Designing a minibinder for an Enterococcus XRE family regulator

The target was an XRE family transcriptional regulator from Enterococcus, or possibly one domain of it. Its site was a largely helical surface with loops alongside, and the binder was a helical miniprotein of 68 residues.

Target sequence: MESNLIHSKLKMKGKNVEWLANEMTAYGQPISASTIYKKLKGEVVFKASDIKLISQLLDFNNEEIMTIFFSELVSKKTHISVERIVMNEKKY

Starting design: MIDFDKYIDKILKNDNDLDAFREFLKEMKEQGEDDDEMYIFFRRVLKLILDDKELSSKALKIFLKNIN

In silico complex, binder last:
Amino acid sequence: MESNLIHSKLKMKGKNVEWLANEMTAYGQPISASTIYKKLKGEVVFKASDIKLISQLLDFNNEEIMTIFFSELVSKKTHISVERIVMNEKKY
Amino acid sequence: MIDFDKYIDKILKNDNDLDAFREFLKEMKEQGEDDDEMYIFFRRVLKLILDDKELSSKALKIFLKNIN
Repeated sequence: MESNLIHSKLKMKGKNVEWLANEMTAYGQPISASTIYKKLKGEVVFKASDIKLISQLLDFNNEEIMTIFFSELVSKKTHISVERIVMNEKKY
Repeated sequence: MIDFDKYIDKILKNDNDLDAFREFLKEMKEQGEDDDEMYIFFRRVLKLILDDKELSSKALKIFLKNIN
């Protein structure tokens, strides 16, 4: 996760993490600034609803969302066999 | 939990427009799966298509429209 992009976007808008927590709470997703700081450090995971609401509030496009919240998936990609990968990851 | 193998075959063969992905998300919602289960499914799909930035971006858009 590229948390520096979230910090940079907040700074560009003249806002801070406290503002983000207040806006998310006002939109019906209660959260403290402390919890957001923990999520930005990687100590707590972002939920799908967090990703959606933060992206709406900070005006992230899909490419920015992928870079910020899904960057960890890029480091492990393989194209050897998608069917083989699926079989090895199959869970009950 | 929905059988991922069924969706993988469809996605790999003919899903440039993500029709199978949309269908499976709809089925998950109809079966009462929550946003967290749909998120797990989305991440598994994303691992398979991440090399295609346009397809990955489209999948993200579809997923976000389907969660609350």

At the start, the binder's third and fourth helices lay across the target's nonpolar A48, I51, I65, M66, F70 and L73, and also met its polar K52 and N62. All structures and binding effects described here were computed, and however plausible, none was measured. Each round edited the binder and compared the result with the working design, the best one up to that point.

Round 1 made the edit Y39L in helix 3, where the tyrosine had packed against target A48, I51 and F70. The edit rendered the binder more potent in the prediction, and it entered the working design. Leucine kept those partners while the pose shifted. Binder D36 now lay against target K47 and hydrogen-bonded to the backbone of target A48, binder R43 bonded to the backbone of target F69, and binder F63 drew away from target A48. The smaller side chain probably let the helix settle more closely.

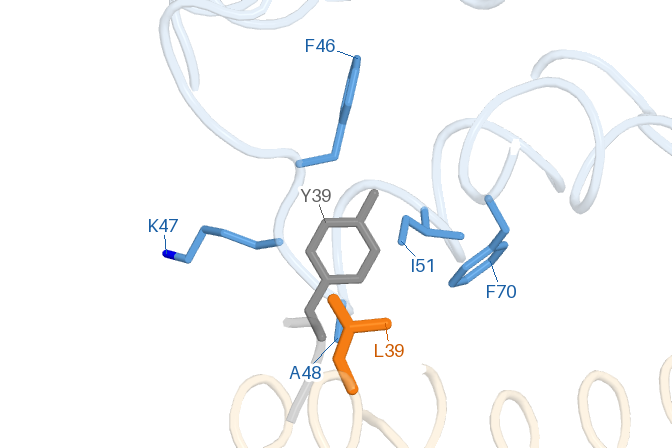
Y39L near target A48, I51 and F70, with the old side chain gray, the new one orange and target residues blue. The close-ups each come from a single predicted structure, whose polar contacts are dashed; only those that persist from model to model count as bonds in the text.

Round 2 tried L60E in helix 4, whose leucine had rested on target N62, I65 and M66. Relative to the working design, the edit seemed to strongly disfavor complex formation in the model, and it was dropped. No reliable pose emerged. Burying a carboxylate against isoleucine and methionine costs its hydration with little in return, which likely explained the loss.

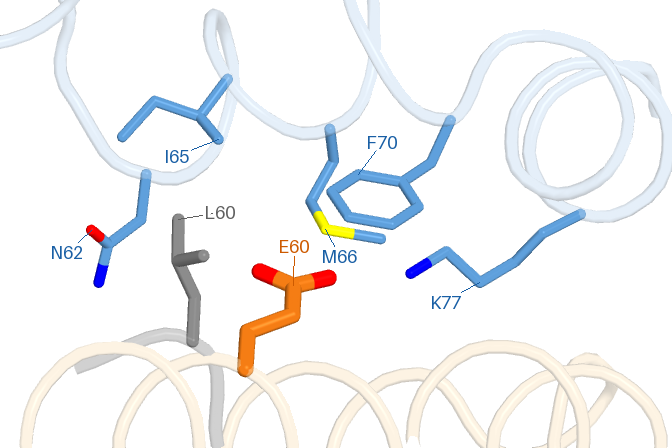
L60E near target N62, I65 and M66.

Round 3 combined K53R, S57T and L64N in helix 4. K53 had no lasting contact, S57 hydrogen-bonded to target N62, and L64 lay along target K52 with a backbone hydrogen bond to it. Owing to these edits, the modelled complex weakened greatly, and they were discarded. R53 formed a salt bridge with target E63, but T57 merely leaned on target N62, N64 hardly reached target K52, and binder D51 lost a salt bridge to target K77. The new ion pair apparently could not repay these losses.

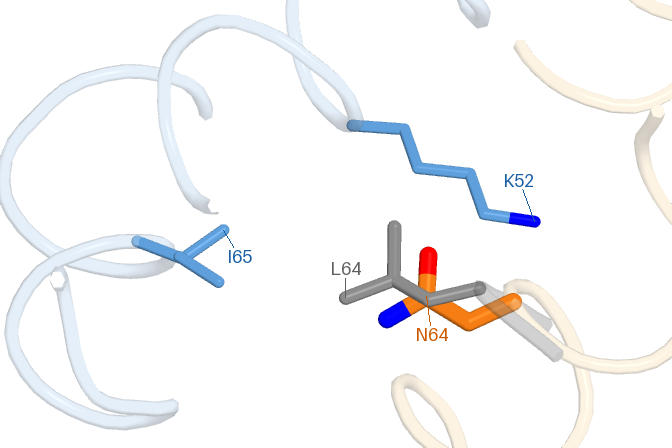
L64N near target K52 and I65.

Round 4 made F42H, R43E and L46I in helix 3, with F63L in helix 4. F42 and R43 had packed on target F70, and R43 also bound the target's F69 backbone and E72. L46 covered target M66, F70 and L73, while F63 grazed target A48. The set rendered the binder far less potent by prediction and was rejected. It gave no dependable pose. Placing a negative charge near target E72 and disturbing the cover over target F70 were both plausible causes.

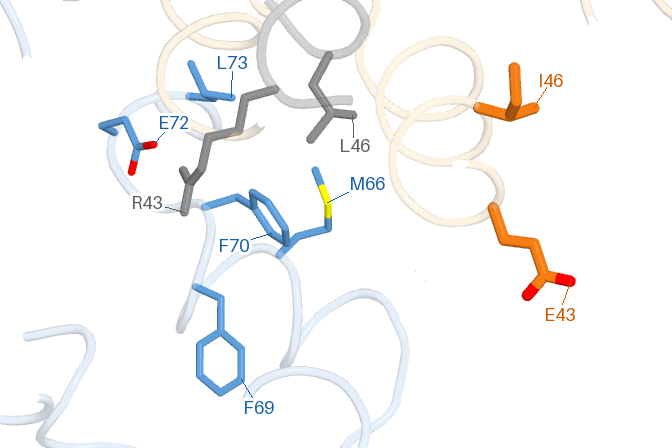
R43E and L46I laid onto the earlier design's pose, near target M66, F70, E72 and L73.

Round 5 tested I67V in the binder's tail, where isoleucine had packed on target A48 and K52 and made a backbone hydrogen bond to the latter. The edit seemed to leave predicted complex formation about the same, so I67 stayed. Valine preserved these contacts, although binder D51 lost its salt bridge to target K77. The extra carbon of isoleucine apparently mattered little.

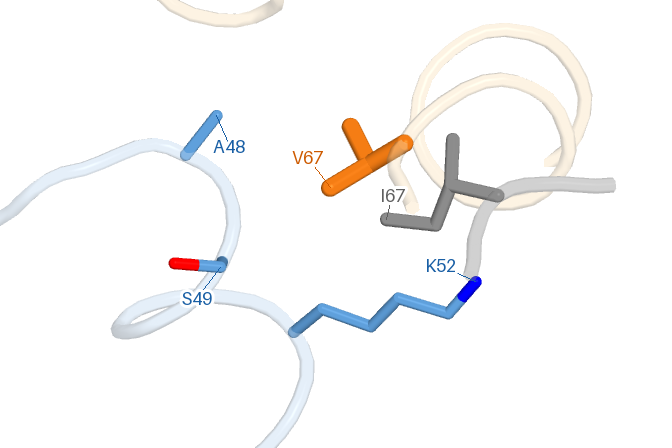
I67V near target A48, S49 and K52.

Round 6 brought together L39A, L46P, L50Q and L64A. L39 had sat on target A48, I51 and F70, L46 on target M66, F70 and L73, the loop residue L50 on target L73 and V74, and L64 on target K52. With these edits the computed complex weakened sharply, and none was kept. The binder had no trustworthy placement. Much nonpolar surface had gone at once, and proline, which lacks a backbone NH, may also have disrupted helix 3.

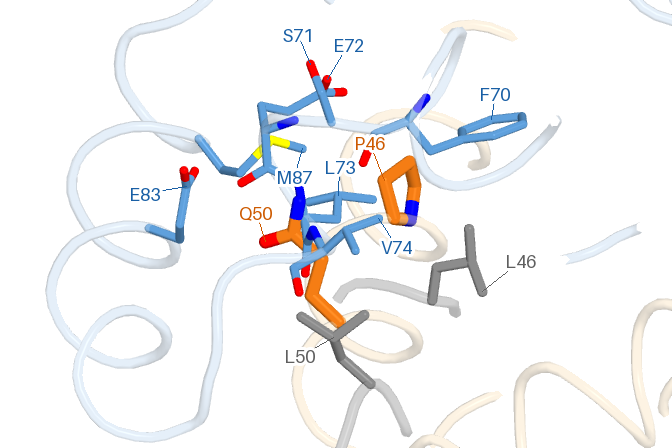
L50Q and L46P laid onto the earlier design's pose, near target F70, L73 and V74.

Round 7 tried F4K, L39V, D51E and S56D. F4 in helix 1 had no regular target partner, L39 packed on target A48, I51 and F70, D51 paired with target K77, and S56 brushed target M66. The edits rendered the binder much less potent in the model and were set aside. No convincing pose remained to explain why. Valine may have been too short for its patch, or lysine may have upset the binder's own fold.

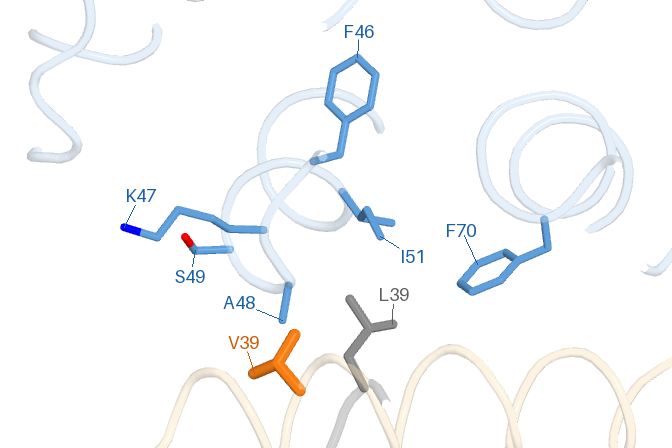
L39V laid onto the earlier design's pose, near target A48, I51 and F70.

Round 8 made K10I in helix 1, K47A in helix 3, and S56E and K61D in helix 4. K47 had packed on target L73 and S56 had skimmed target M66, while K10 and K61 lacked steady partners. Relative to the working design, the set seemed to favor complex formation in the prediction, and all of it was carried forward. In a shifted pose, E56 packed on target M66 and formed a salt bridge with target K77, and D61 hydrogen-bonded to target N62. A47 made only glancing contacts and I10 no steady ones. Binder R43 gained target L73, while binder L50 left target L73 and V74. The new polar pairings probably helped, though no edit was tested alone.

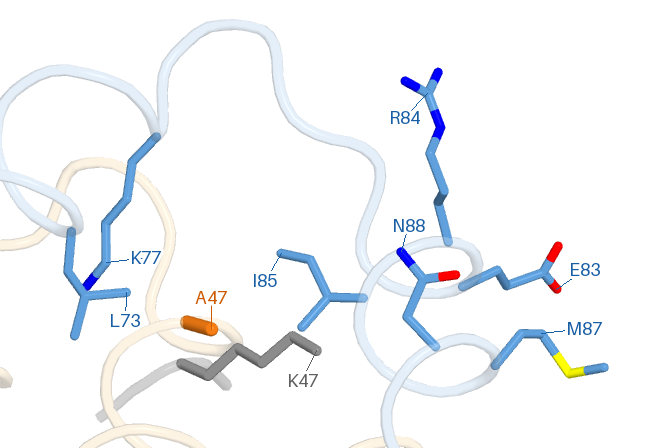
K47A near target L73 and K77.

Round 9 changed M1S and I2F at the N terminus, E37D in helix 3 and K58R in helix 4. None of the old residues had touched the target consistently. Owing to these edits, the predicted complex strengthened, and they joined the working design. The new residues made no steady contact either, so the interface did not explain the gain.

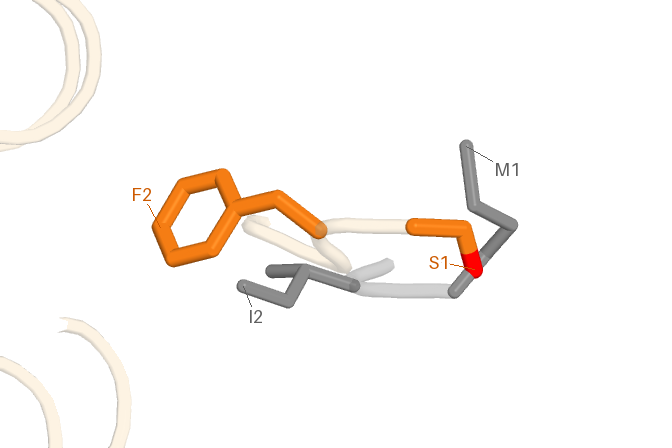
M1S and I2F, with no target residue close enough to draw.

Round 10 combined I49M, S57T, L60V and D61S. The loop residue I49 had a backbone hydrogen bond to target K77, S57 and D61 bonded to target N62, and L60 packed on target N62, I65 and M66. The combination rendered the binder less potent as modelled and was not adopted. The pose moved, and M49 kept its backbone bond. T57 packed on target N62 and E63 without hydrogen bonding, V60 retained only target I65 and M66, and S61 scarcely met target N62. A loosened hold on that asparagine was the likely cost, echoing round 3.

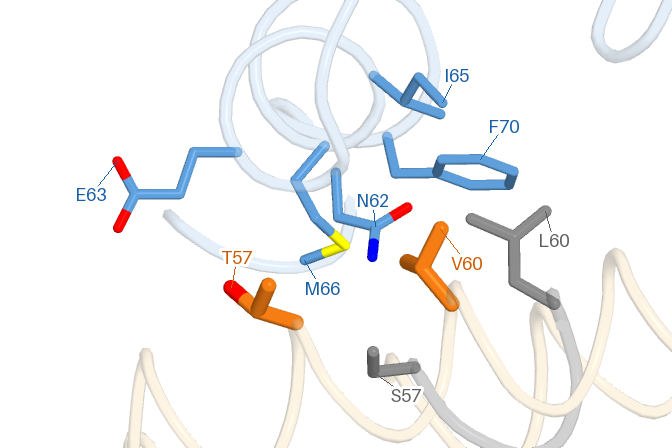
L60V and S57T near target N62, E63, I65 and M66.

Round 11 tested D36I, F42Y, E56K and L60I. D36 had engaged target K47 and the backbone of target A48, F42 lay on target F70, E56 met target M66 and K77, and L60 met target N62, I65 and M66. Against the working design, these edits seemed to heavily disfavor the computed complex and were abandoned. The binder could not be placed with confidence. Lysine at 56 would be expected to repel target K77, and isoleucine at 36 has no side-chain hydrogen bond to offer, but the causes could not be separated.

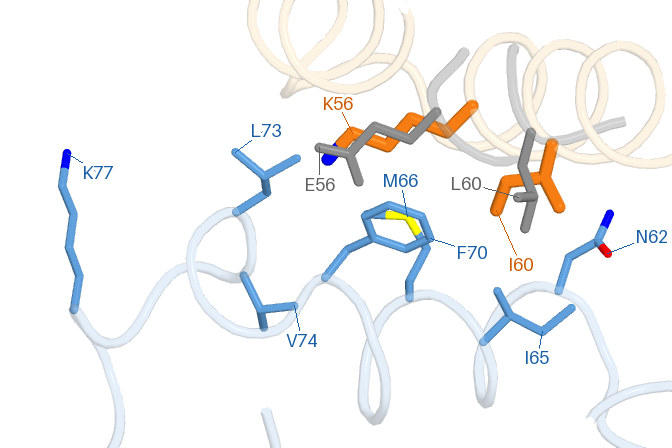
L60I and E56K near target N62, I65, M66 and K77.

Round 12 made L46G, A47S, L64Y and I67V. L46 had covered target M66, F70 and L73 and bonded through its backbone to target K77, which A47 just reached. L64 and I67 both held target K52, and I67 also lay on target A48. Owing to the edits, the modelled complex weakened, and the working design stood. The pose shifted, leaving G46, S47 and V67 with only faint contacts. Y64 packed on target I51 and K52 and bonded to the backbone of target A48. Binder K53 gained target E63 and binder F63 regained target A48, but binder L39, R43 and I49 lost target I51, L73 and K77, respectively. Removing the side chain at 46 plausibly cost more than the new contacts supplied.

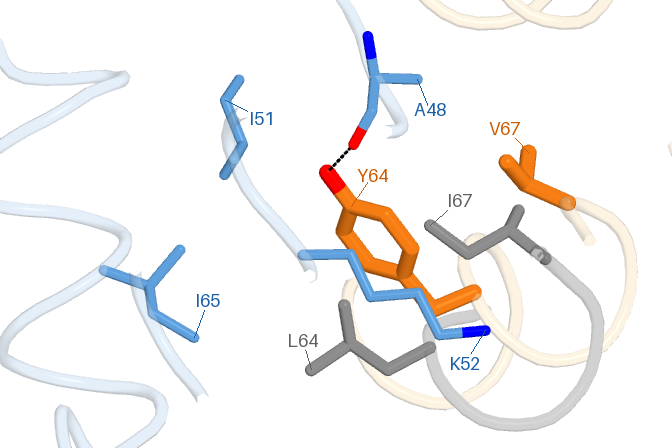
L64Y and I67V near target A48, I51 and K52.

Round 13 tried L50P in the loop after helix 3, where leucine now rested on target K77. The edit rendered the binder neither more nor less potent in the prediction, and L50 was retained. Proline only grazed target K77, suggesting that this leucine's packing contributed little.

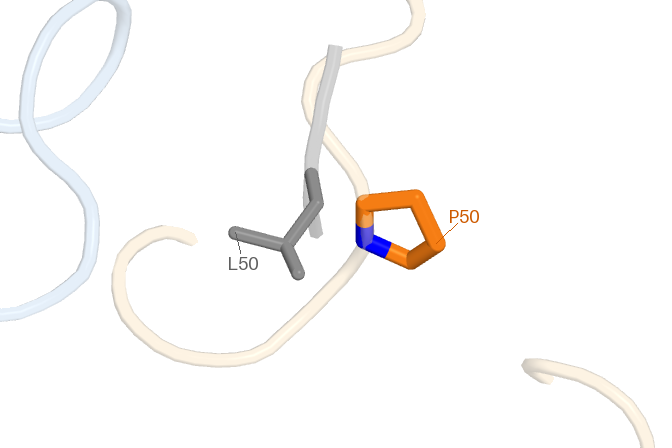
L50P with the old binder laid onto the new pose and no target residue close enough to draw.

Round 14 made D17P in helix 2, L48R in helix 3 and K65S in helix 4, all at positions without steady target contact. Relative to the working design, they seemed to favor the predicted complex and were kept. The replacements also lacked lasting contacts, so any benefit was presumably indirect, perhaps through the binder's fold.

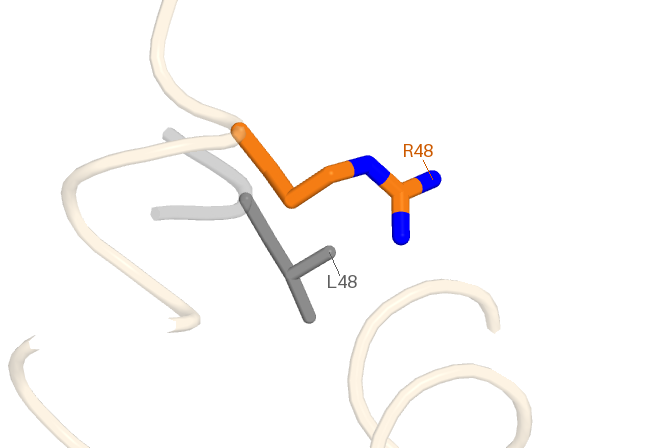
L48R, with no target residue close enough to draw.

Round 15 combined L39F, F42L and N68D. L39 had packed on target A48, I51 and F70, F42 on target F70, and the terminal N68 lightly touched target S49 and K52. With these edits the computed complex weakened greatly, and they were rejected. F39 and L42 kept the same partners, and D68 only brushed target S49. Binder L60 gained target F70 and binder F63 gained target A48, but binder D36 lost its hold on target K47 and A48. Those D36 contacts had appeared when tyrosine left position 39, so an aromatic ring there may have propped this end of the helix away.

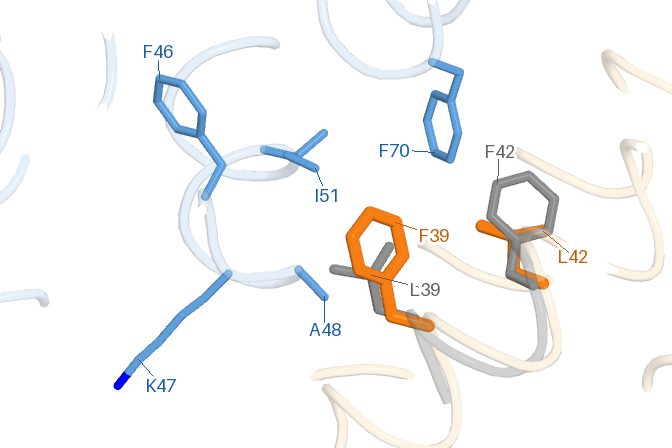
L39F and F42L near target K47, A48, I51 and F70.

Round 16 tested I8A in helix 1, where isoleucine had no stable target contact. The edit rendered the binder more potent by prediction and entered the working design. Alanine had no such contact either, leaving the gain unexplained by the interface.

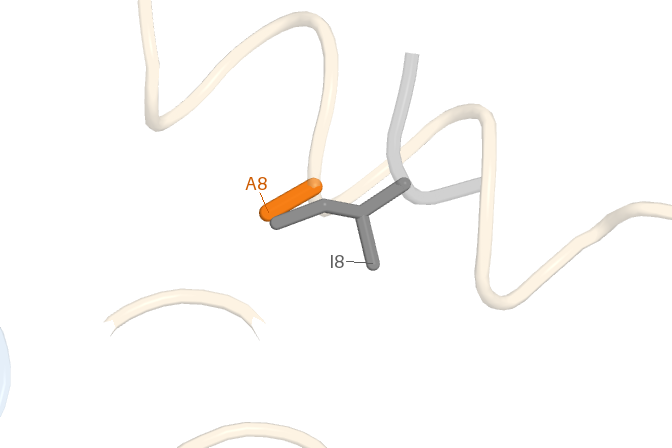
I8A, with no target residue close enough to draw.

Round 17 made E30K in helix 2, L50P in the loop and A59L in helix 4. Only L50 had a steady partner, by then target V82. The edits seemed to leave modelled complex formation essentially unaffected and were not taken up. K30 and L59 found no regular partners and P50 just reached target K77, again suggesting a tolerant loop position.

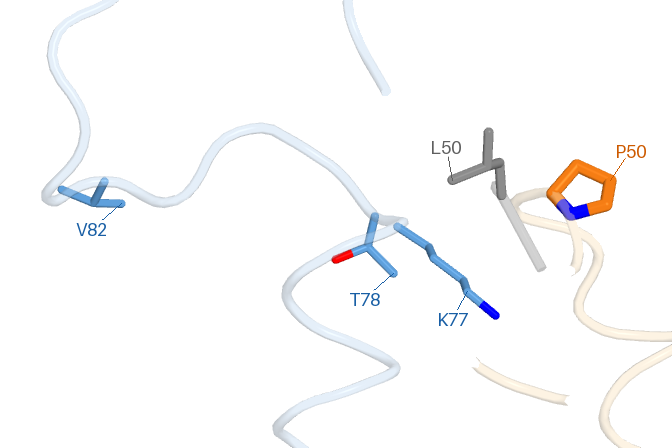
L50P near target K77, T78 and V82.

The best design was the one from round 16, predicted to bind far better than the start and with a confidently modelled interface. It carried Y39L, K10I, K47A, S56E, K61D, M1S, I2F, E37D, K58R, D17P, L48R, K65S and I8A.

Final design: SFDFDKYADIILKNDNPLDAFREFLKEMKEQGEDDDDMLIFFRRVLARILDDKELESRALDIFLSNIN

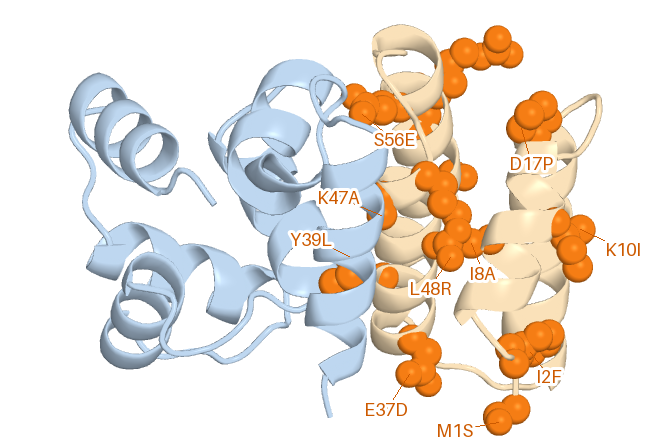
The whole final complex, with the target pale blue, the binder pale orange and side chains that differ from the start as orange spheres.

The predictions favored a nonpolar center over target A48, I51, I65, M66, F70 and L73, supplied by binder L39, F42, L46 and L60. Leucine beat tyrosine at 39 and glutamate at 60 in single edits, while support for the others came from combined changes. Around this center, the models favored binder D36 at target K47 and A48, R43 at target F69, F70 and L73, E56 at target S75 and K77, and hydrogen-bonding S57 and D61 at target N62. Binder L64 and I67 held target K52, with valine tolerated at 67, as proline was at 50. The predictions argued against a charge at 60 and, less directly, against aromatic or very short side chains at 39, loss of the leucine at 46 or 64, threonine at 57, and charge reversal at 43 or 56.